# Nanobody variants against the regulatory protein Spx

The target is the regulatory protein Spx from Alphaproteobacteria.

Target sequence: MIVVYGLKNCDSCRKALKWLAAEGLTARLVDVRAEPPTRETVAAWCRAVGWETLLNRRGTTWRGLDDAAKAEVDESRAIDLIVAHPALMKRPLIENGGRVTVGFDARVQASLGH

Starting nanobody, numbered sequentially along the chain: ELQLVESGGGLVQAGGSLTVSCAASGSTSSIYDMGWSRQAPGKERELVAEIIFDGGLNYADTVKGRFTISRDNAKNTLYLQMNSLKPEDTAMYYCAAYTFDSETPVFKLYWGQGTQVTVSG

This is the structural model for those sequences.
Amino acid sequence: MIVVYGLKNCDSCRKALKWLAAEGLTARLVDVRAEPPTRETVAAWCRAVGWETLLNRRGTTWRGLDDAAKAEVDESRAIDLIVAHPALMKRPLIENGGRVTVGFDARVQASLGH
Amino acid sequence: ELQLVESGGGLVQAGGSLTVSCAASGSTSSIYDMGWSRQAPGKERELVAEIIFDGGLNYADTVKGRFTISRDNAKNTLYLQMNSLKPEDTAMYYCAAYTFDSETPVFKLYWGQGTQVTVSG
Repeated sequence: MIVVYGLKNCDSCRKALKWLAAEGLTARLVDVRAEPPTRETVAAWCRAVGWETLLNRRGTTWRGLDDAAKAEVDESRAIDLIVAHPALMKRPLIENGGRVTVGFDARVQASLGH
Repeated sequence: ELQLVESGGGLVQAGGSLTVSCAASGSTSSIYDMGWSRQAPGKERELVAEIIFDGGLNYADTVKGRFTISRDNAKNTLYLQMNSLKPEDTAMYYCAAYTFDSETPVFKLYWGQGTQVTVSG
């Protein structure tokens, strides 16, 4: 079972889901605003891909944080930020068995096609 | 289950216009994205136009400005208005729909059987 974490209206998430369907692969969408991930889940993702890879520091949610929240971010802080603000998680995050990837480029597609 | 039935294909002269329709039945409340793809002889199927879940429209560059996609939600019918037709637009036109709902959060892809559009001249 492939699970796609993201937002229903996210362009990259939509592209990933449509690609998976066209390839005949069953995938489930989890909308992270509707079903926020637990701290334990986010921590596991950070172990798999790294907090710097997972944390989105380019969007309006990030820009809306006060300066203290953005200062000197480490793994523990990144986990807390994503738990509090799921939109800070880069999208899509894709679980395939025990593998976790972020984004939907050719490298990720190749890893899913097997 | 979702069923898609295309109609309105036919023969038209270059420069002419044609509208194709796709009637959806069954699990129509689960439709997420809907659109048109085409396949010319010896070529791969390509996306022509789509309406995404929020009403946004996407068009292939080769048809932009000439084709207009629209949907009548009351009739569950998707339309493709094709103007300024060229011989290169000759293809089998397929309706496609992706489904998703909150109770079955799996995306599925459905195709119709297609309707032939032939542009002569």

Every structure and every effect on binding described here is predicted by computation, not measured.

## 1. P105L and L109M

The binder takes P105L and L109M, both in CDR3, and comes out behind the starting design in the prediction. Leucine frees the backbone from proline's ring, and methionine replaces a branched hydrophobic side chain with a flexible one. Neither design is placed reliably on Spx, so contacts cannot explain the difference. The start remains the incumbent, the best design so far.

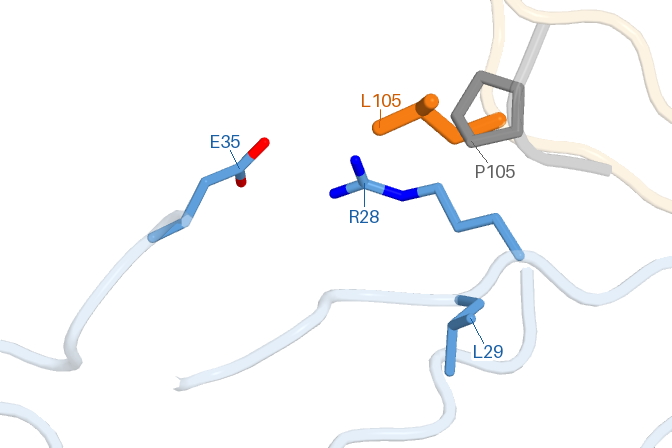
P105L is shown near target R28, L29 and E35, with the old side chain gray, the new one orange and the target's residues blue. The close-ups each come from a single predicted structure, whose polar contacts are dashed; the text goes by what most predictions agree on, which may be fewer bonds.

## 2. Y98L and F107Y

Together, Y98L and F107Y are expected to reduce affinity. CDR3 loses an aromatic ring and its hydroxyl at position 98 and gains a hydroxyl at 107. The binding geometry is uncertain before and after, and neither change can be blamed alone.

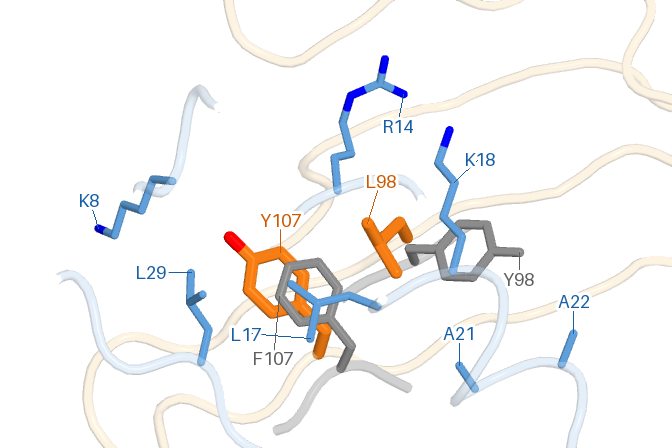
Y98L and F107Y appear with target residues including L17, K18 and A21.

## 3. Y32F and Y98D

With Y32F in CDR1 and Y98D in CDR3, the modelled interaction gets weaker. The first change removes only a hydroxyl, while the second trades a broad ring for a short, charged side chain. Aspartate is costly to bury without a partner, but no dependable structure shows whether that matters here.

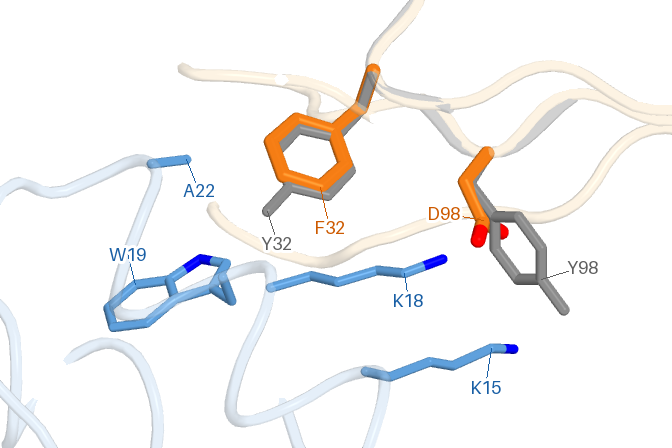
Y32F and Y98D are drawn near target K15, K18, W19 and A22, with the old binder laid onto the new pose.

## 4. E50L

The single CDR2 change E50L is predicted to impair binding. A negative charge gives way to a hydrocarbon of similar size. This suggests that the carboxylate is useful, although the binder's placement is too uncertain to identify a partner for it.

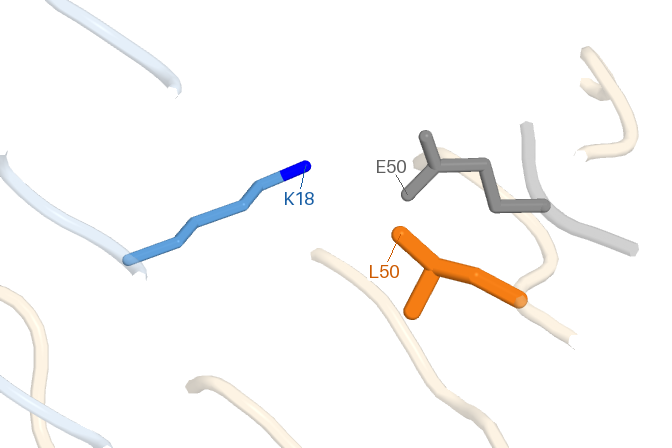
E50L is shown beside target K18.

## 5. E50W and P105R

A mutant carrying E50W in CDR2 and P105R in CDR3 is expected to be a weaker binder than the start. It exchanges an acid for a bulky ring and a proline for a long cationic side chain. Both changes make the net charge more positive, but their effects at the interface are unresolved.

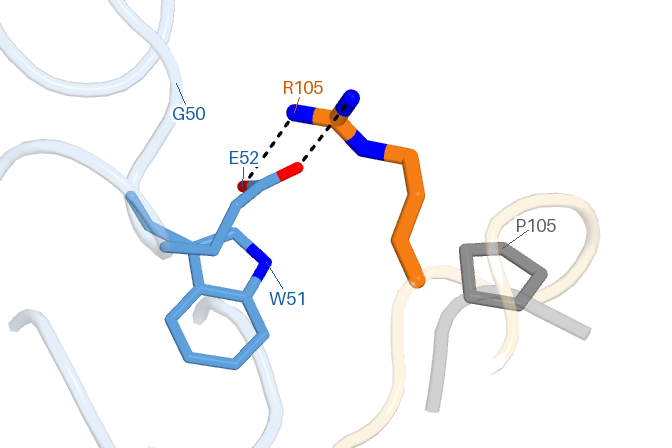
P105R appears near target G50, W51 and E52, with the old binder superimposed on the new pose.

## 6. I52L and Y98F

Pairing I52L in CDR2 with Y98F in CDR3 puts the mutant behind in the prediction. Both changes are conservative: one moves a side-chain branch and the other deletes a hydroxyl. Chemical similarity does not guarantee a neutral result, and no trustworthy contacts are available to explain this one.

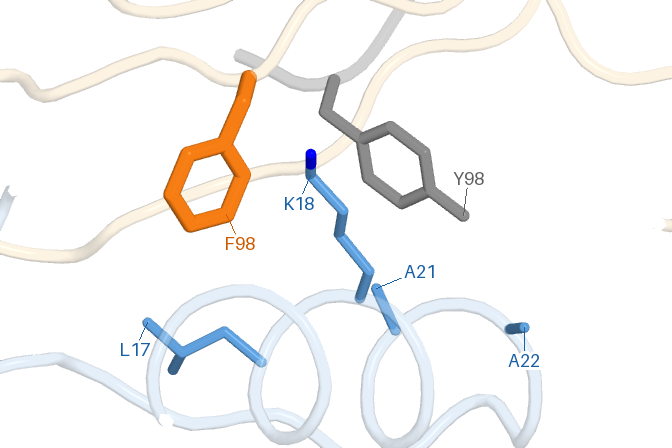
Y98F is drawn with target L17, K18, A21 and A22.

## 7. F100D

F100D, alone in CDR3, is expected to reduce affinity. A large nonpolar ring becomes a small carboxylate that prefers water. Position 100 may therefore favor a hydrophobic side chain, an inference from chemistry alone, since neither design settles convincingly on the target.

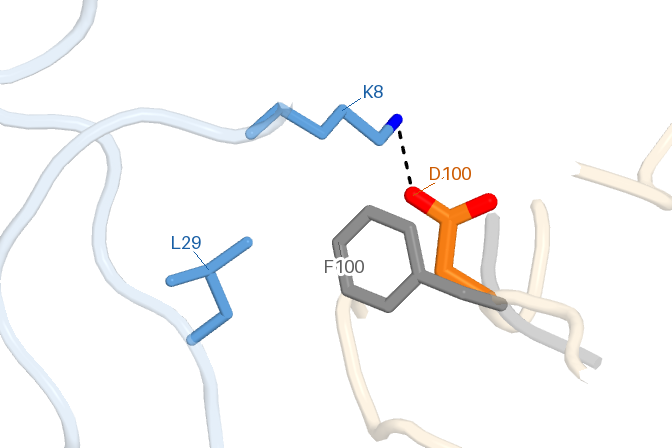
F100D is shown near target K8 and L29.

## 8. F107Y and L109F

When CDR3 receives F107Y and L109F, the modelled interaction gets weaker. Both side chains grow, one by a hydroxyl and the other by becoming aromatic. Crowding is conceivable, but the complex is too poorly defined to show it.

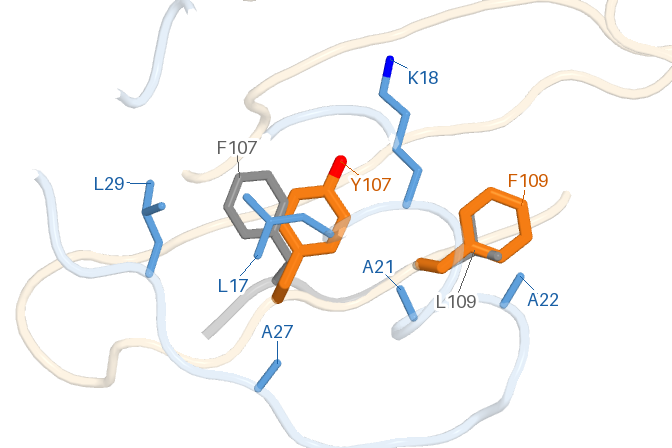
F107Y and L109F appear with target residues including L17, A21, A22 and A27.

## 9. E50R and L109V

E50R in CDR2 and L109V in CDR3 are together predicted to impair binding, so the start is still the incumbent. The charge at 50 is reversed and the side chain at 109 is shortened. Contacts remain uncertain, but the setbacks with leucine, tryptophan and arginine at 50 all fit a preference for glutamate. Only E50L tests that in isolation.

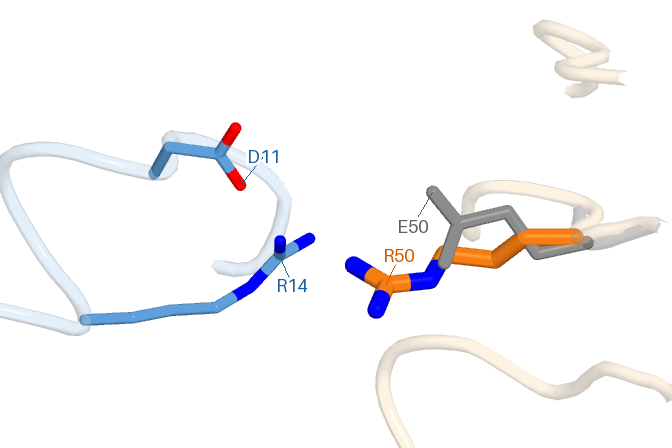
E50R is drawn near target D11 and R14, with the old binder overlaid on the new pose.

## 10. P105Q

With P105Q in CDR3, the mutant comes out ahead in the prediction and becomes the incumbent. The binder now has a credible position on Spx. Its Q105 forms a main-chain hydrogen bond with the backbone of target L29, in a strand, and also hydrogen-bonds to target R28 and E35.

Proline restricts the backbone and lacks an amide hydrogen, so removing it plausibly helps CDR3 pair with that strand. Leucine and arginine also lift those limits, yet mutants 1 and 5 fall behind. Either glutamine's neutral, polar side chain adds something, or the accompanying changes in those mutants mask a benefit.

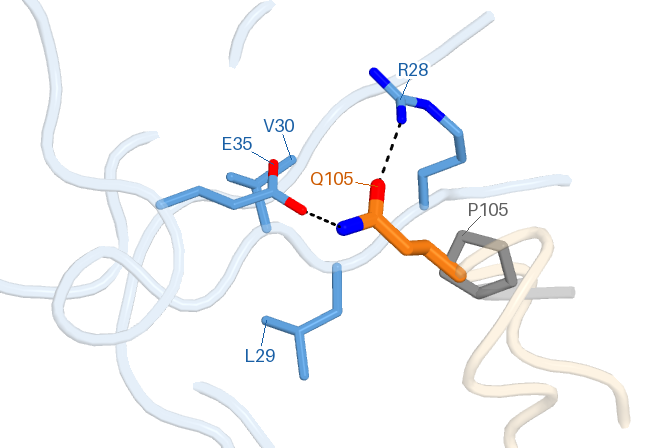
P105Q is shown with target R28, L29, V30 and E35.

## 11. L57I and Y98L

Adding L57I in CDR2 and Y98L in CDR3 is expected to reduce affinity sharply. In the incumbent, binder L57 has no persistent contact with Spx, whereas Y98 rests against K18 and A21 of a target helix. The mutant can no longer be placed reliably. Loss of the flat ring against the helix is the likelier cause, though the changes are not tested separately.

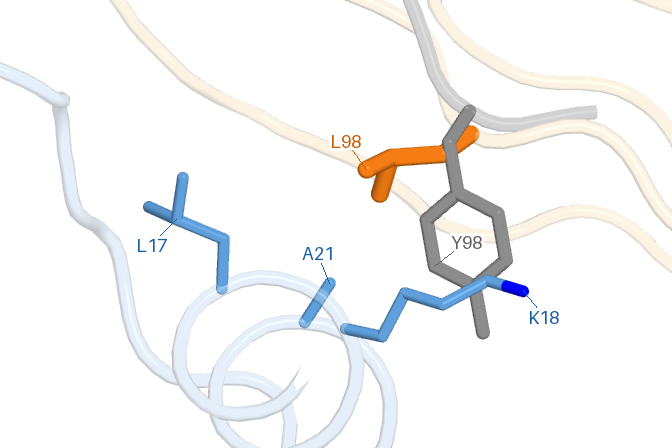
Y98L appears beside target L17, K18 and A21.

## 12. Q105N and V106E

The neighboring CDR3 changes Q105N and V106E are predicted to impair binding. Beforehand, binder Q105 bonds to target R28, E35 and the L29 backbone, while V106 only grazes target T26, A27 and R28. Afterward, the whole arrangement is uncertain. Asparagine keeps the amide but may be too short to reach the same partners, and glutamate suits an extended backbone less well than valine does. Either could contribute.

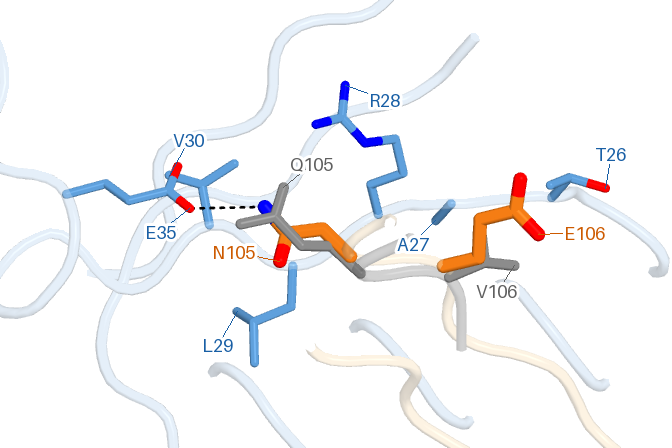
Q105N and V106E are drawn with target T26 through V30 and E35.

## 13. Q105P and F107Y

With Q105P and F107Y in CDR3, the modelled interaction gets much weaker. In the incumbent, binder F107 lies against target L17 and K18, and the backbones of binder Q105 and F107 pair with target L29 and A27, respectively. The mutant has no well-defined binding geometry. The return of proline probably disrupts the pairing, consistent with mutant 10. Tyrosine at 107 again accompanies a loss, but its own share is unknown.

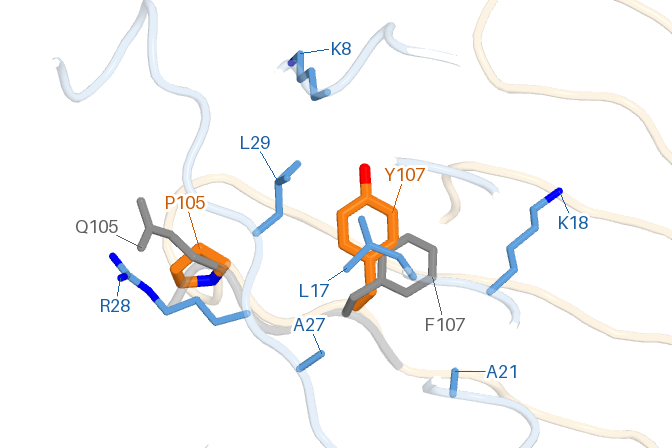
Q105P and F107Y are shown with target residues including L17, K18, A27 and L29.

## 14. F100M and V106I

The CDR3 pair F100M and V106I is expected to enhance affinity greatly, and both join Q105 in the new incumbent. Binder F100 contacts target K8 and L29, and its methionine replacement keeps only L29. Where binder V106 skims target T26 to R28, I106 reaches target M1. Binder Q105 also loses its hydrogen bond to target R28.

These contacts do not readily explain so large a gain. A flexible side chain at 100 may let the loop sit more comfortably, and isoleucine adds nonpolar surface while keeping valine's strand-favoring branch. Neither change can take the credit alone.

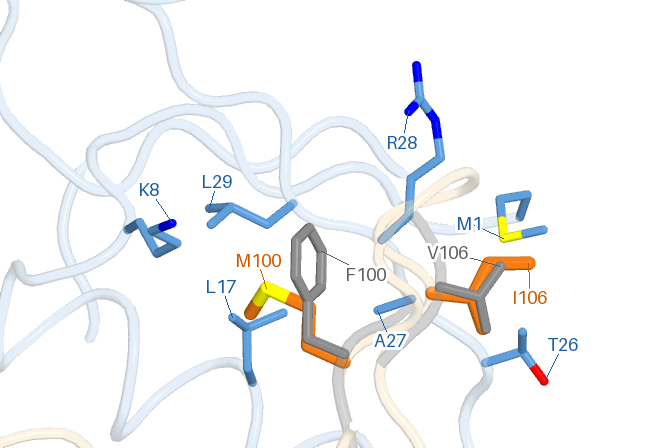
F100M and V106I appear with target residues including M1, K8, T26, R28 and L29.

## 15. M100L and F107M

M100L and F107M, both in CDR3, are predicted to improve binding and are carried forward. Position 100 shifts its contact from target L29 to target K8, whose hydrocarbon stem can suit leucine. Binder M107 keeps phenylalanine's packing against target L17 and K18, although the backbone bond to target A27 disappears.

Nearby, binder I106 gains packing against target T26 and R28, while binder L109 loses target A21. The loop seems to reseat itself, perhaps trading a hydrogen bond for a better nonpolar fit. The gain belongs to the pair.

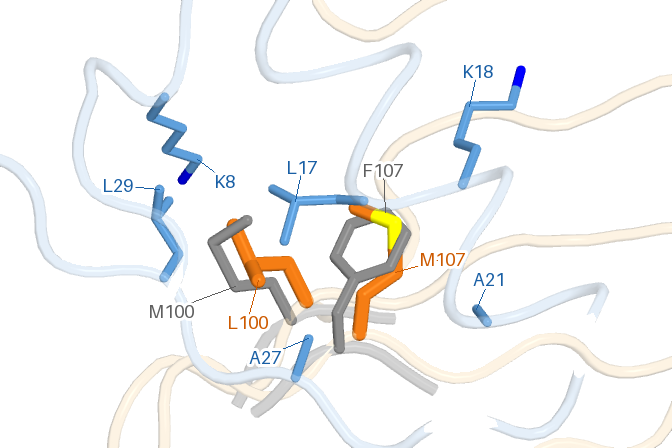
M100L and F107M are drawn with target K8, L17, K18, A21, A27 and L29.

## 16. Y98F and Q105L

A mutant with Y98F and Q105L in CDR3 is expected to be a far weaker binder than the incumbent. Binder Y98 touches target K18, and F98 adds target L17 and A21. Binder L105 retains the backbone bond to target L29 but loses glutamine's packing against that residue.

Wider contact at 98 and a preserved backbone bond are evidently not enough. Both changes remove polar groups, and both residues also occur in earlier losing pairs, mutants 1 and 6. The hydroxyl or the amide may matter, but the contacts leave the size of the loss unexplained.

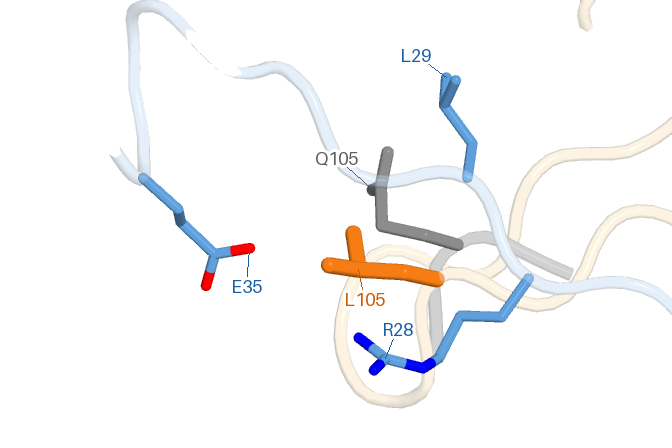
Q105L is shown near target R28, L29 and E35.

## 17. M107Q

The single CDR3 change M107Q comes out far behind in the prediction, and the incumbent stands. Methionine lies against target L17 and K18. Glutamine contacts target L17, A21 and A27 and hydrogen-bonds to the backbone at target L25 and A27, while binder L109 regains target A21.

The losses extend beyond position 107. Binder Y32 loses its hydrogen bond to the target K8 backbone, binder L100 its packing against K8, and binder E50 its salt bridge with target R14. One reading is that satisfying the new amide draws the binder away from these anchors. New local bonds have to be weighed against the whole interface.

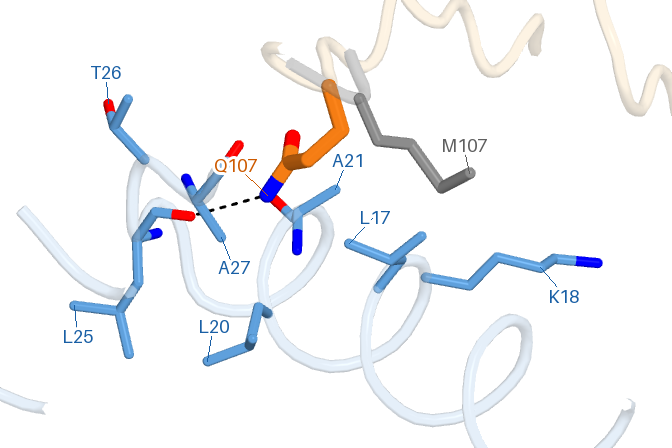
M107Q appears with target residues including L17, K18, A21, L25 and A27.

## The resulting design

Mutant 15 is the best overall. It differs from the start by F100L, P105Q, V106I and F107M, has a confidently modelled interface, and is expected to be a much stronger binder.

Final sequence: ELQLVESGGGLVQAGGSLTVSCAASGSTSSIYDMGWSRQAPGKERELVAEIIFDGGLNYADTVKGRFTISRDNAKNTLYLQMNSLKPEDTAMYYCAAYTLDSETQIMKLYWGQGTQVTVSG

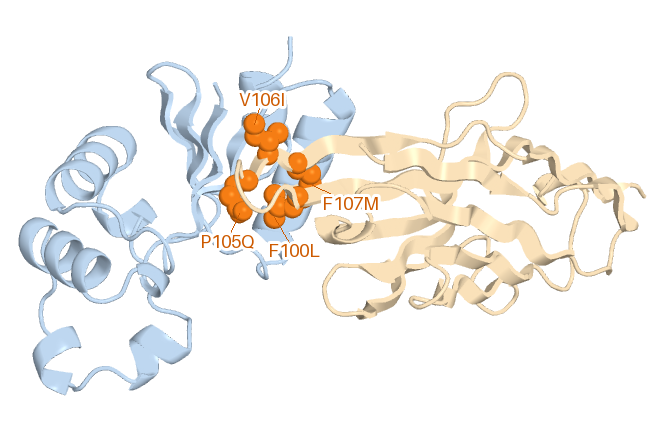
The whole final complex is shown with the target pale blue, the binder pale orange and the side chains that differ from the start as orange spheres.

## What Spx wants from a binder

The predictions favor acidic side chains facing the target's basic helix: binder D33 and E50 each form salt bridges with target R14 and K18. Aromatic and aliphatic groups surround these charges. Binder Y32, I52 and F53 lie against target R14, with Y32 also bonding to the target K8 backbone and F53 touching target N9. Binder Y98 covers target K18.

Along CDR3, the predictions favor glutamine at 105, where the backbone pairs with target L29, amid medium-sized hydrophobic side chains. Binder L100 meets target K8, I106 meets target T26 and R28, M107 meets target L17 and K18, and L109 meets target A22.

The clearest things to avoid, each supported by a single-change prediction, are proline at 105, leucine in place of the acid at 50, aspartate at 100 and glutamine at 107. Replacing binder Y98 or L109, or putting tyrosine at 107, also looks unfavorable, although that evidence comes only from paired changes.